Editing a minibinder against an Acinetobacter DUF551 domain-containing protein

Target sequence: MGWISVDDRLPEIDKNCWRTDLPLYVLIDGFGVSMAYPAKWNDDPFCWIPANIMSHSGDKHPEVNDKNNLIGVTHWQPLPKPPKDKPL

Starting binder: SYENQERLEALWKEMHKVKTAAEMEAKLAELRALRAEFKKDPDAYEAQKIWIDFMEQNILAWLAKQ

Structure prediction before any mutation:
């Protein structure tokens, strides 16, 4: 299956980045499967930011993000690797 | 395929820059064409289906609010 519990480990965020470049698959308690960015706001702990285009303010690093963090992410999954041998 | 995956990633980023309903409808058509390309390889489609579905839902929600 490939789902990773947030209690087992969290995805890595590149050292110089406030969030990942692409969203990951997430499982949200009470909602189901969605997509979210792993993020780390300045000195705050790791958090999940919604990837919905209506909810996301773009690529700009906000000063504070204490109102839009996703609650209830229980599992996550990396994006699948593309097949190397099938170019089309 | 690698090219389909690259296009999906690019399309995700492009849809955040769309300003008009006409542009977003064009992205929707492109996404649907890309879904059809993914379906030619069921294993590749299964791997990306969650993201493709999420993108389509977001485009449709955006259009509904225009």
């Amino acid at each position: 299956m490939g789902w990773i519990s947030v209690d087992d480990r969290l995805p890595e965020i590149d050292k110089n980045c406030w969030r990942t470049d692409l969203p990951l698959y997430v499982l949200i308690d009470g909602f189901g499967v969605s997509m979210a960015y792993p993020a780390k706001w300045n000195d705050d702990p790791f958090c999940w930011i919604p990837a919905n285009i209506m909810s996301h303010s773009g690529d700009k690093h906000p000063e504070v993000n204490d109102k839009n963090n996703l609650i209830g992410v229980t599992h996550w999954q990396p994006l699948p690797k593309p097949p190397k041998d099938k170019p089309l | 395929s690698y090219e389909n995956q690259e296009r999906l990633e690019a399309l995700w980023k492009e849809m955040h820059k769309v300003k008009t309903a006409a542009e977003m409808e064009a992205k929707l058509a492109e996404l649907r064409a890309l879904r059809a390309e993914f379906k030619k390889d069921p294993d590749a489609y299964e791997a990306q289906k969650i993201w493709i579905d999420f993108m389509e839902q977001n485009i449709l929600a955006w259009l509904a609010k225009q």

All structures and binding changes here were computed from structure predictions, and none was measured.

Trial 1. Binder glutamate 3 to aspartate and tryptophan 51 to methionine gave improved binding in the model. Position 3, in the first helix, had no lasting target contact either way. In the third helix, Trp51 had lain against the target's Leu22, Tyr25, Met35 and Leu79. Met51 kept all but Leu22, which binder Lys13 now touched. A flexible methionine may fit this hydrophobic patch more easily than a bulky ring, although neither edit was tested alone. This variant became the template.

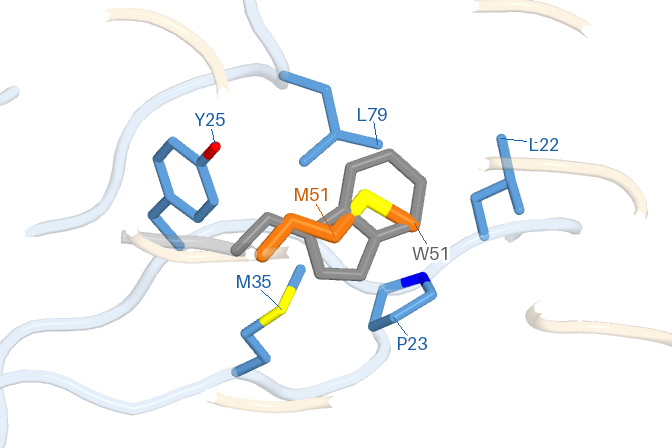
Tryptophan 51 to methionine, with the old side chain gray, the new one orange, and target Leu22, Tyr25, Met35 and Leu79 blue. In every panel, a dashed line is a polar contact in that particular model; a bond that most other predictions lack is treated as absent in the text.

Trial 2. With glutamate 9 to methionine, lysine 13 to histidine, isoleucine 50 to valine and asparagine 58 to glutamine, predicted engagement of the target waned sharply. The model could not place the binder reliably, so the new contacts were unknown. In the template, Glu9 touched target Leu22, Lys13 formed a salt bridge with target Asp21, Ile50 met target Tyr25 and Val33, and Asn58 hydrogen-bonded to the backbone of target Ile53. Any of these could have been disturbed.

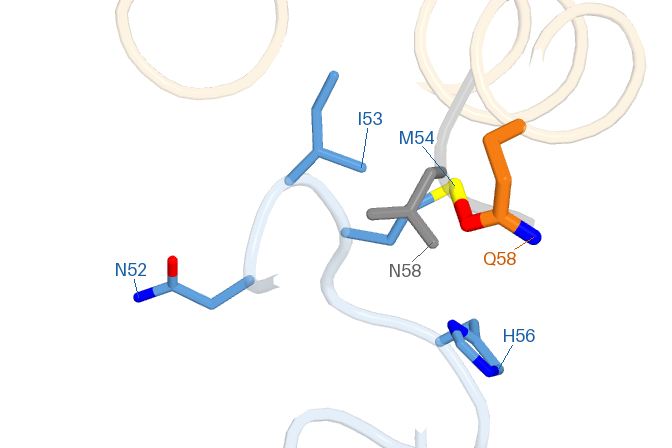
Asparagine 58 to glutamine, shown with target Asn52, Ile53, Met54 and His56.

Trial 3. The variant with glutamate 9 to serine and isoleucine 50 to phenylalanine was predicted to perform far worse than the template. No dependable complex emerged. Serine may have been too short to reach target Leu22, or phenylalanine too bulky against the strand residues Tyr25 and Val33 of the target.

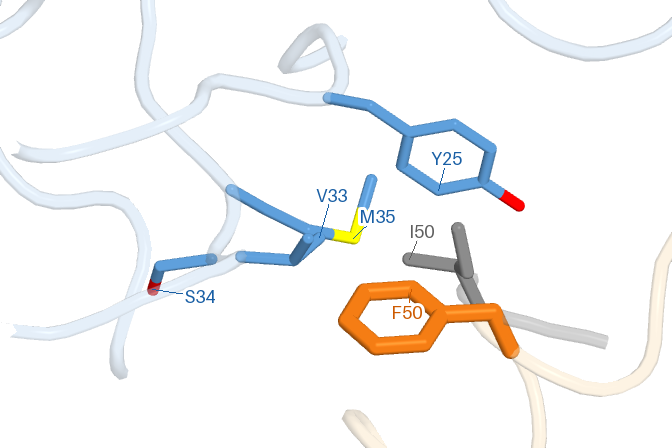
Isoleucine 50 to phenylalanine, beside target Tyr25, Val33 and Met35.

Trial 4. For aspartate 3 to proline with methionine 51 to tyrosine, the model indicated severely impaired binding. The binder's position became uncertain. Tyrosine would bring a rigid ring and a polar hydroxyl to Met51's site on target Tyr25, Met35 and Leu79, while proline might alter the start of the first helix.

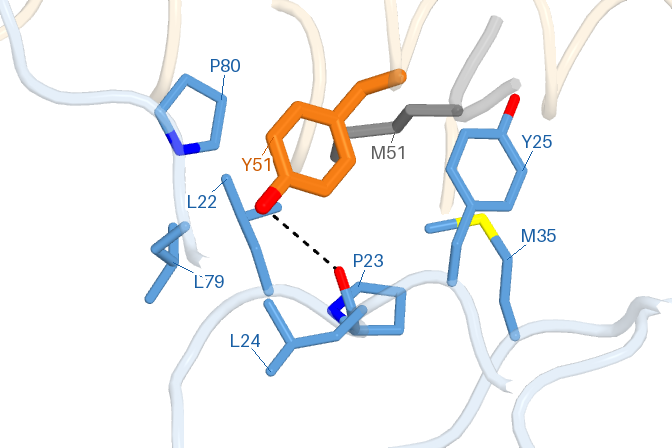
Methionine 51 to tyrosine, among target Leu22, Tyr25, Met35 and Leu79.

Trial 5. After glutamine 5 to lysine, isoleucine 50 to valine, methionine 51 to tryptophan and alanine 61 to phenylalanine, computed engagement fell steeply. No arrangement of the chains was convincing. Gln5 had rested on target Pro82, and Ala61 had grazed target Met54. The starting binder had accommodated Trp51, so that reversal seemed an incomplete explanation. Valine at 50, shared with trial 2, may have covered target Tyr25 and Val33 too thinly.

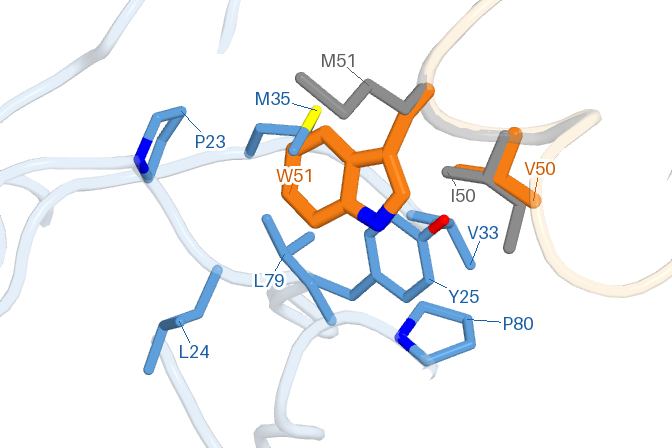
Methionine 51 to tryptophan and isoleucine 50 to valine, laid onto the template's pose near target Tyr25, Val33, Met35 and Leu79.

Trial 6. The lysine 13 to valine variant fared far worse than the template in the prediction. This edit alone left the model unable to settle on a complex. From the first helix, Lys13 had paired with Asp21 and touched Leu22 in a target loop. Short, uncharged valine cannot form that salt bridge and is also less suited to a helix, so either property could have contributed.

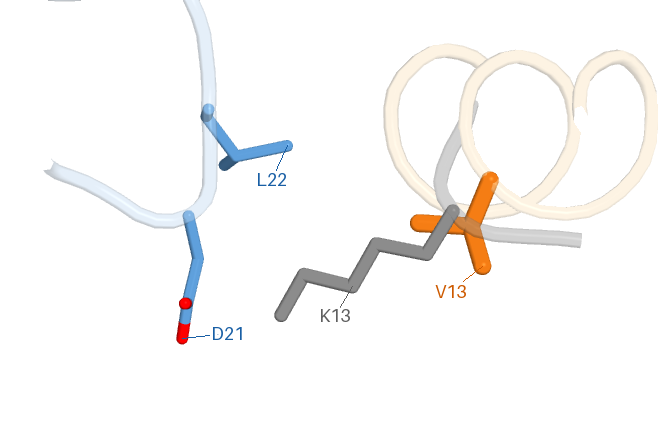
Lysine 13 to valine, next to target Asp21 and Leu22.

Trial 7. Modelled binding was greatly impaired by tyrosine 2 to serine, methionine 24 to alanine, alanine 44 to glutamate and isoleucine 50 to proline. The complex could not be predicted with confidence. Tyr2 had only brushed target Pro82 and Pro83, and positions 24 and 44 had no steady target contact. Proline at 50 was the likeliest cause, since it lacks a backbone NH and could distort the third helix where it met the target's strands.

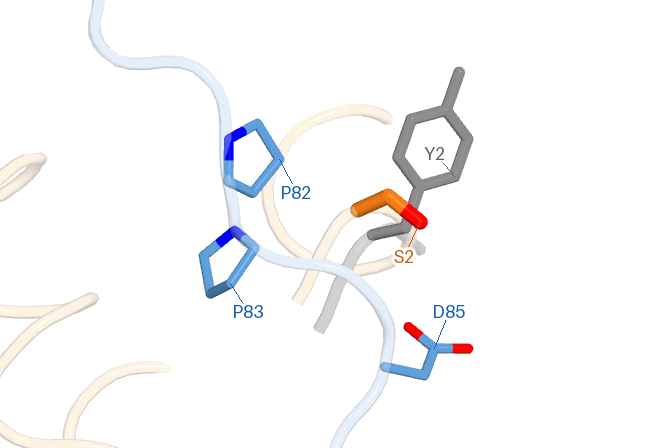
Tyrosine 2 to serine, laid onto the template's pose near target Pro82 and Pro83.

Trial 8. With tyrosine 2 to valine, methionine 51 to phenylalanine, asparagine 58 to tyrosine and lysine 65 to phenylalanine, expected engagement weakened drastically. The model offered no trustworthy placement. Phenylalanine at 65 could not reproduce a side-chain hydrogen bond from lysine to the backbone of target Ser55, and the new rings at 51 and 58 may have crowded the interface. The effects could not be separated.

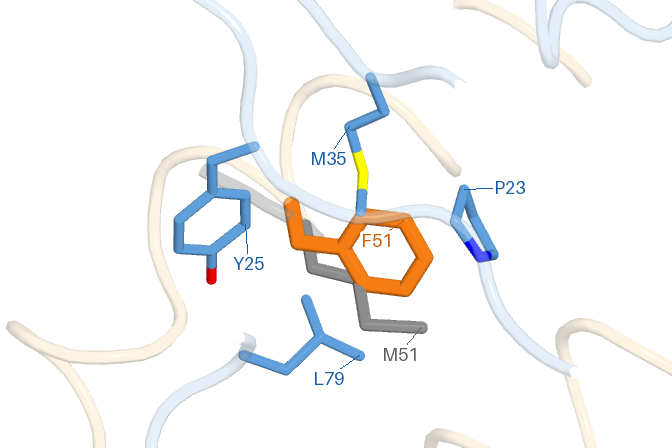
Methionine 51 to phenylalanine, overlaid on the template's pose with target Pro23, Tyr25, Met35 and Leu79.

Trial 9. The phenylalanine 54 to leucine variant was predicted to perform worse than the template. Phe54, in the third helix, had spanned the target's strand residue Met35 and loop residues Ala51 and Asn52. Leu54 reached only Met35. Binder Asn58 also lost its hydrogen bond to target Ile53, although binder Trp12 gained contact with target Leu22. Leucine was hydrophobic but apparently too small to bridge strand and loop.

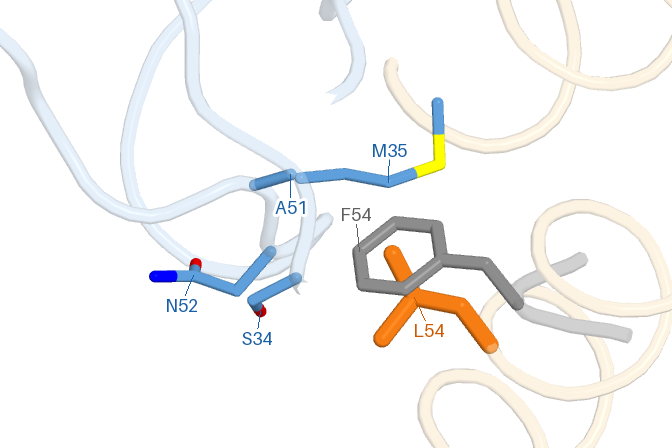
Phenylalanine 54 to leucine, facing target Met35, Ala51 and Asn52.

Trial 10. The model's result for phenylalanine 54 to glycine was heavily impaired binding. Unlike leucine, glycine yielded no credible complex. Removing the side chain presumably left a gap over target Met35, Ala51 and Asn52, and may have loosened the helix too. The loss at this position had grown as the side chain shrank.

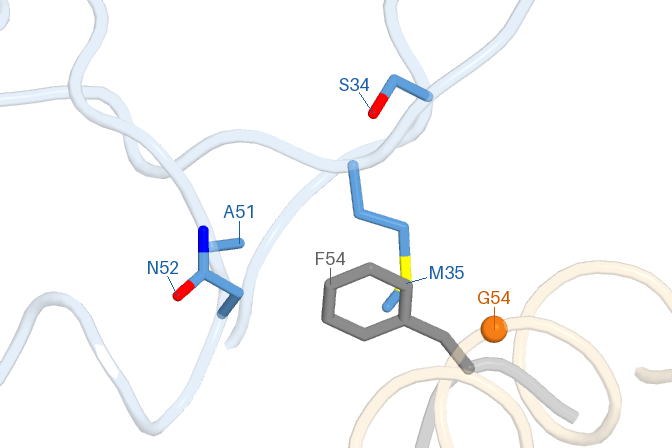
Phenylalanine 54 to glycine, with target Met35, Ala51 and Asn52.

Trial 11. After tyrosine 2 to arginine and lysine 65 to glutamate, predicted engagement dropped markedly. The binder had no well-defined place on the target. Tyr2's contact had been marginal, whereas Lys65 had lain on target Met54 and hydrogen-bonded to the Ser55 backbone. Reversing the charge at 65 was a plausible cause, but it was not tested separately.

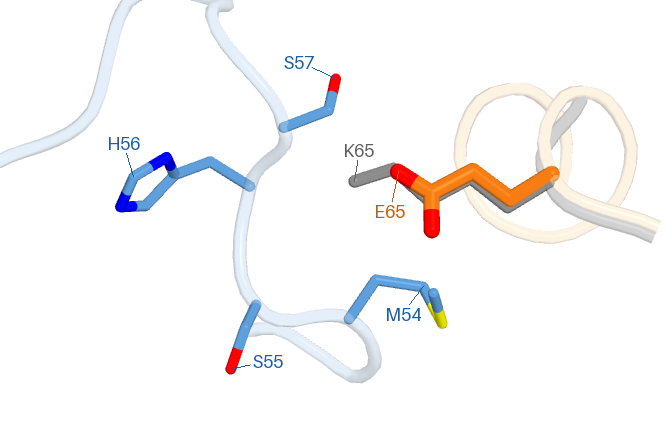
Lysine 65 to glutamate, laid onto the template's pose beside target Met54, Ser55 and His56.

Trial 12. The glutamine 48 to tryptophan variant outperformed the template in the prediction. Gln48, early in the third helix, had touched target Pro80 and hydrogen-bonded to its backbone. Trp48 gave up that bond but covered both Leu79 and Pro80, suggesting that a broad ring suited this nonpolar loop surface better than an amide. Binder Lys13 left target Leu22 but kept its salt bridge. This variant became the template.

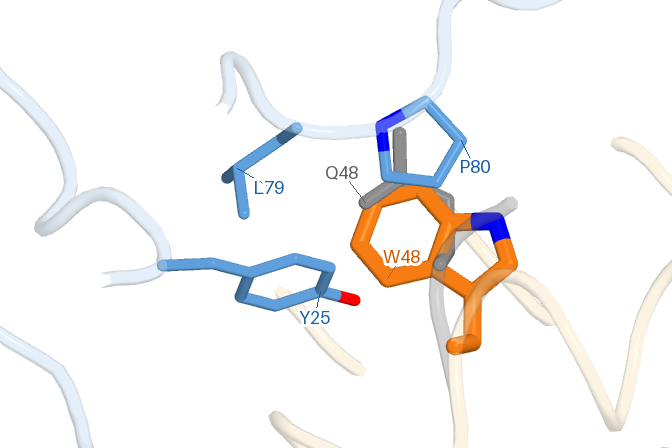
Glutamine 48 to tryptophan, against target Tyr25, Leu79 and Pro80.

Trial 13. For asparagine 58 to isoleucine with lysine 65 to tryptophan, computed binding was much impaired. The docking was too uncertain to reveal new contacts. Isoleucine could not make Asn58's hydrogen bond to target Ile53, and tryptophan replaced a flexible, charged side chain beside target Met54. As in trial 8, making both positions more hydrophobic went with a large loss.

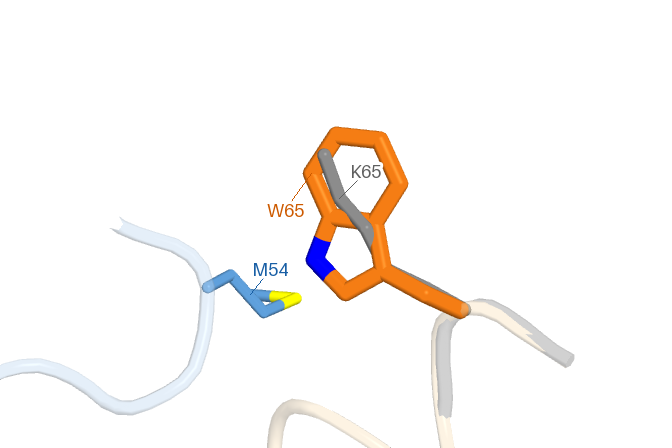
Lysine 65 to tryptophan, overlaid on the template's pose beside target Met54.

Trial 14. With tryptophan 48 to tyrosine and phenylalanine 54 to methionine, modelled engagement waned. Tyr48 touched target Pro80 and hydrogen-bonded to its backbone but missed Leu79. Met54 of the binder kept phenylalanine's partners, yet binder Met51 lost target Tyr25 and binder Asn58 lost target Ile53. The first helix gained contacts with target Leu22 and Pro80, but these apparently did not offset looser packing along the third. Either edit could have been responsible.

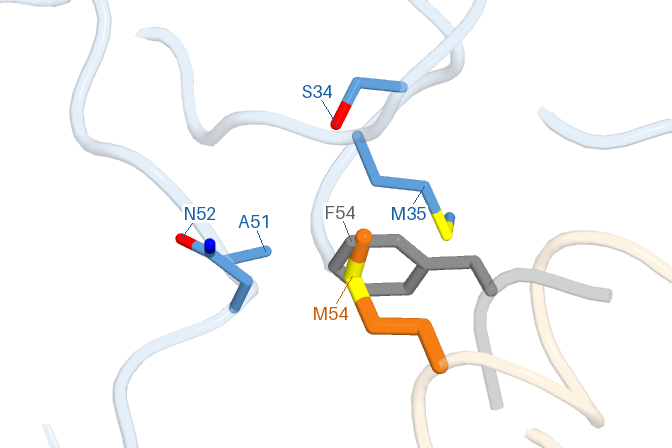
Phenylalanine 54 to methionine, near target Met35, Ala51 and Asn52.

Trial 15. The variant with glutamate 6 to tyrosine and lysine 17 to arginine was predicted to perform on par with the template. Neither first-helix position had held a steady target contact. Tyr6 merely skimmed target Pro82, and Arg17 found no partner, so the larger side chains seemed to add little. The edits were not kept.

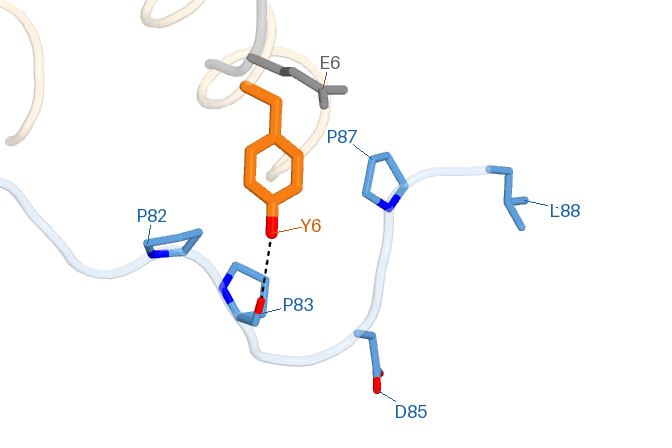
Glutamate 6 to tyrosine, shown with target Pro82, Pro83 and Asp85.

Trial 16. Tyrosine 2 to serine, glutamate 9 to leucine, asparagine 58 to glutamine and alanine 61 to aspartate together improved binding in the model. Ser2 gave up tyrosine's contact with target Pro82. Leu9 met target Leu22 as glutamate had, plausibly as a better hydrophobic match. Gln58 lost the hydrogen bond to target Ile53 but lay against both Asn52 and Ile53, and Asp61 lightly touched target Met54. No single edit could be credited, but Ser2 and Gln58, both seen in earlier losses, were tolerable in this setting. This variant became the template.

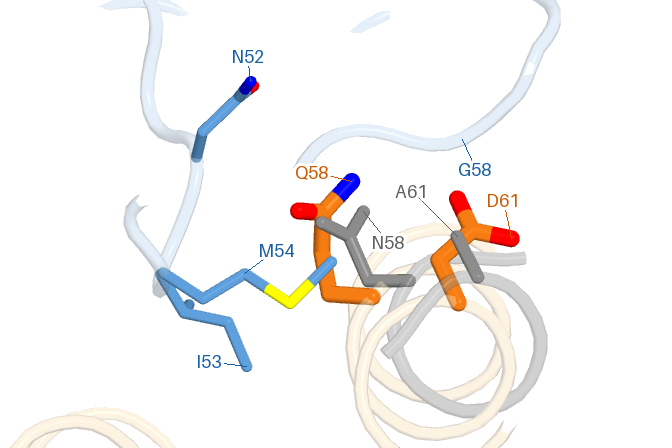
Asparagine 58 to glutamine and alanine 61 to aspartate, along target Asn52, Ile53 and Met54.

Trial 17. After aspartate 43 to glycine, predicted engagement persisted essentially unchanged. Neither residue, near the start of the third helix, held a steady target contact. Binder Trp12 lost its contact with target Ile53 at no evident cost. The template stayed as it was.

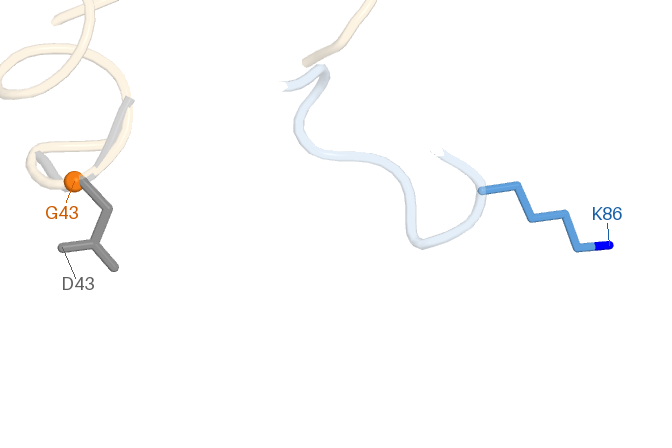
Aspartate 43 to glycine, shown with target Lys86.

Trial 18. The aspartate 61 to tyrosine variant roughly matched the template in the prediction. Tyr61 lay against target His56, replacing aspartate's slight contact with target Met54. That such different side chains scored alike suggested a permissive position at the rim. The edit was not adopted.

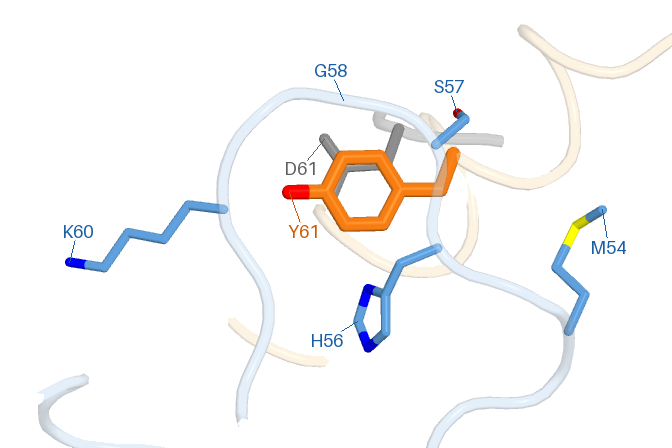
Aspartate 61 to tyrosine, near target Met54, His56 and Ser57.

Trial 19. For lysine 13 to phenylalanine, aspartate 41 to tyrosine, phenylalanine 54 to tyrosine and isoleucine 59 to leucine, the model indicated far weaker binding. It found no reliable complex. Loop position 41 and helix position 59 had made no lasting target contact. Losing the salt bridge to target Asp21 would fit trial 6, although the added hydroxyl near target Met35 and Ala51 could also have mattered.

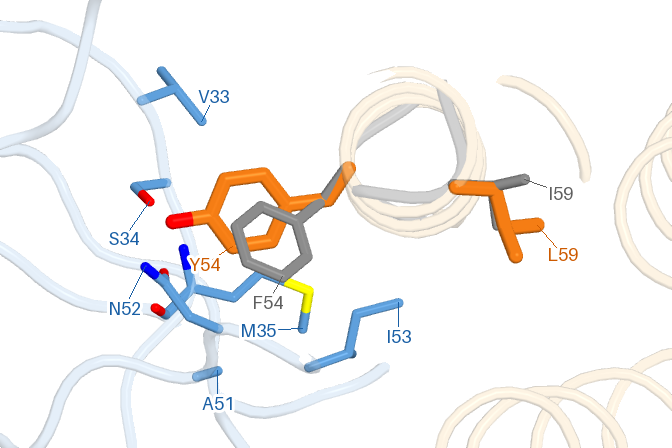
Phenylalanine 54 to tyrosine and isoleucine 59 to leucine, laid onto the template's pose near target Val33, Met35, Ala51 and Ile53.

The best design was the trial 16 variant, which carried the edits of trials 1, 12 and 16. Its modelled interface was confident, and it was predicted to bind far better than the starting binder.

Final binder: SSDNQERLLALWKEMHKVKTAAEMEAKLAELRALRAEFKKDPDAYEAWKIMIDFMEQQILDWLAKQ

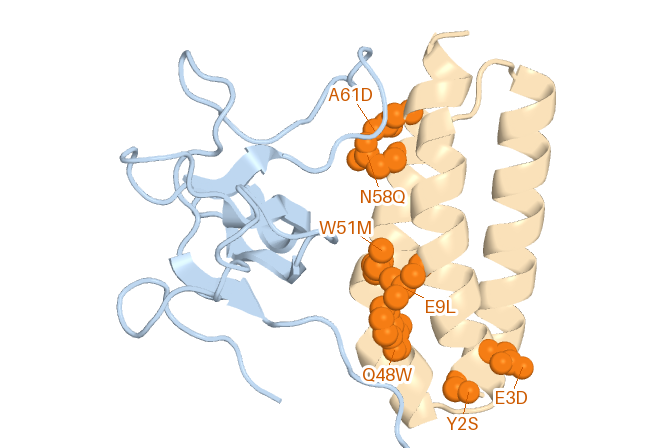
The whole final complex, with the target pale blue, the binder pale orange and the side chains that differ from the start as orange spheres.

The predictions favored a largely hydrophobic face on the binder's third helix. It had tryptophan at 48 over target Leu79 and Pro80, isoleucine at 50 on target Tyr25 and Val33, methionine at 51 on target Tyr25, Met35 and Leu79, and phenylalanine at 54 across target Met35 and Ala51. Further along, glutamine at 58 met target Asn52 and Ile53. In the first helix, they favored lysine at 13 opposite target Asp21, and the best design placed leucine at 9 against target Leu22.

Several interface residues were never edited, so their importance was untested. Binder Trp12 touched target Pro23, Ala51 and Ile53 and hydrogen-bonded to Tyr37. Binder Met15 and His16 met target Ile53, Ala47 made a backbone hydrogen bond to target Tyr25, and Trp62 lay on target Met54.

The predictions most clearly disfavored valine in place of Lys13 and smaller side chains at 54. Replacing Ile50 or Lys65, or putting a ring back at 51, also accompanied large predicted losses, though always alongside other edits. Positions 6, 17, 43 and 61 accepted the changes made in trials 15, 17 and 18 with little predicted effect.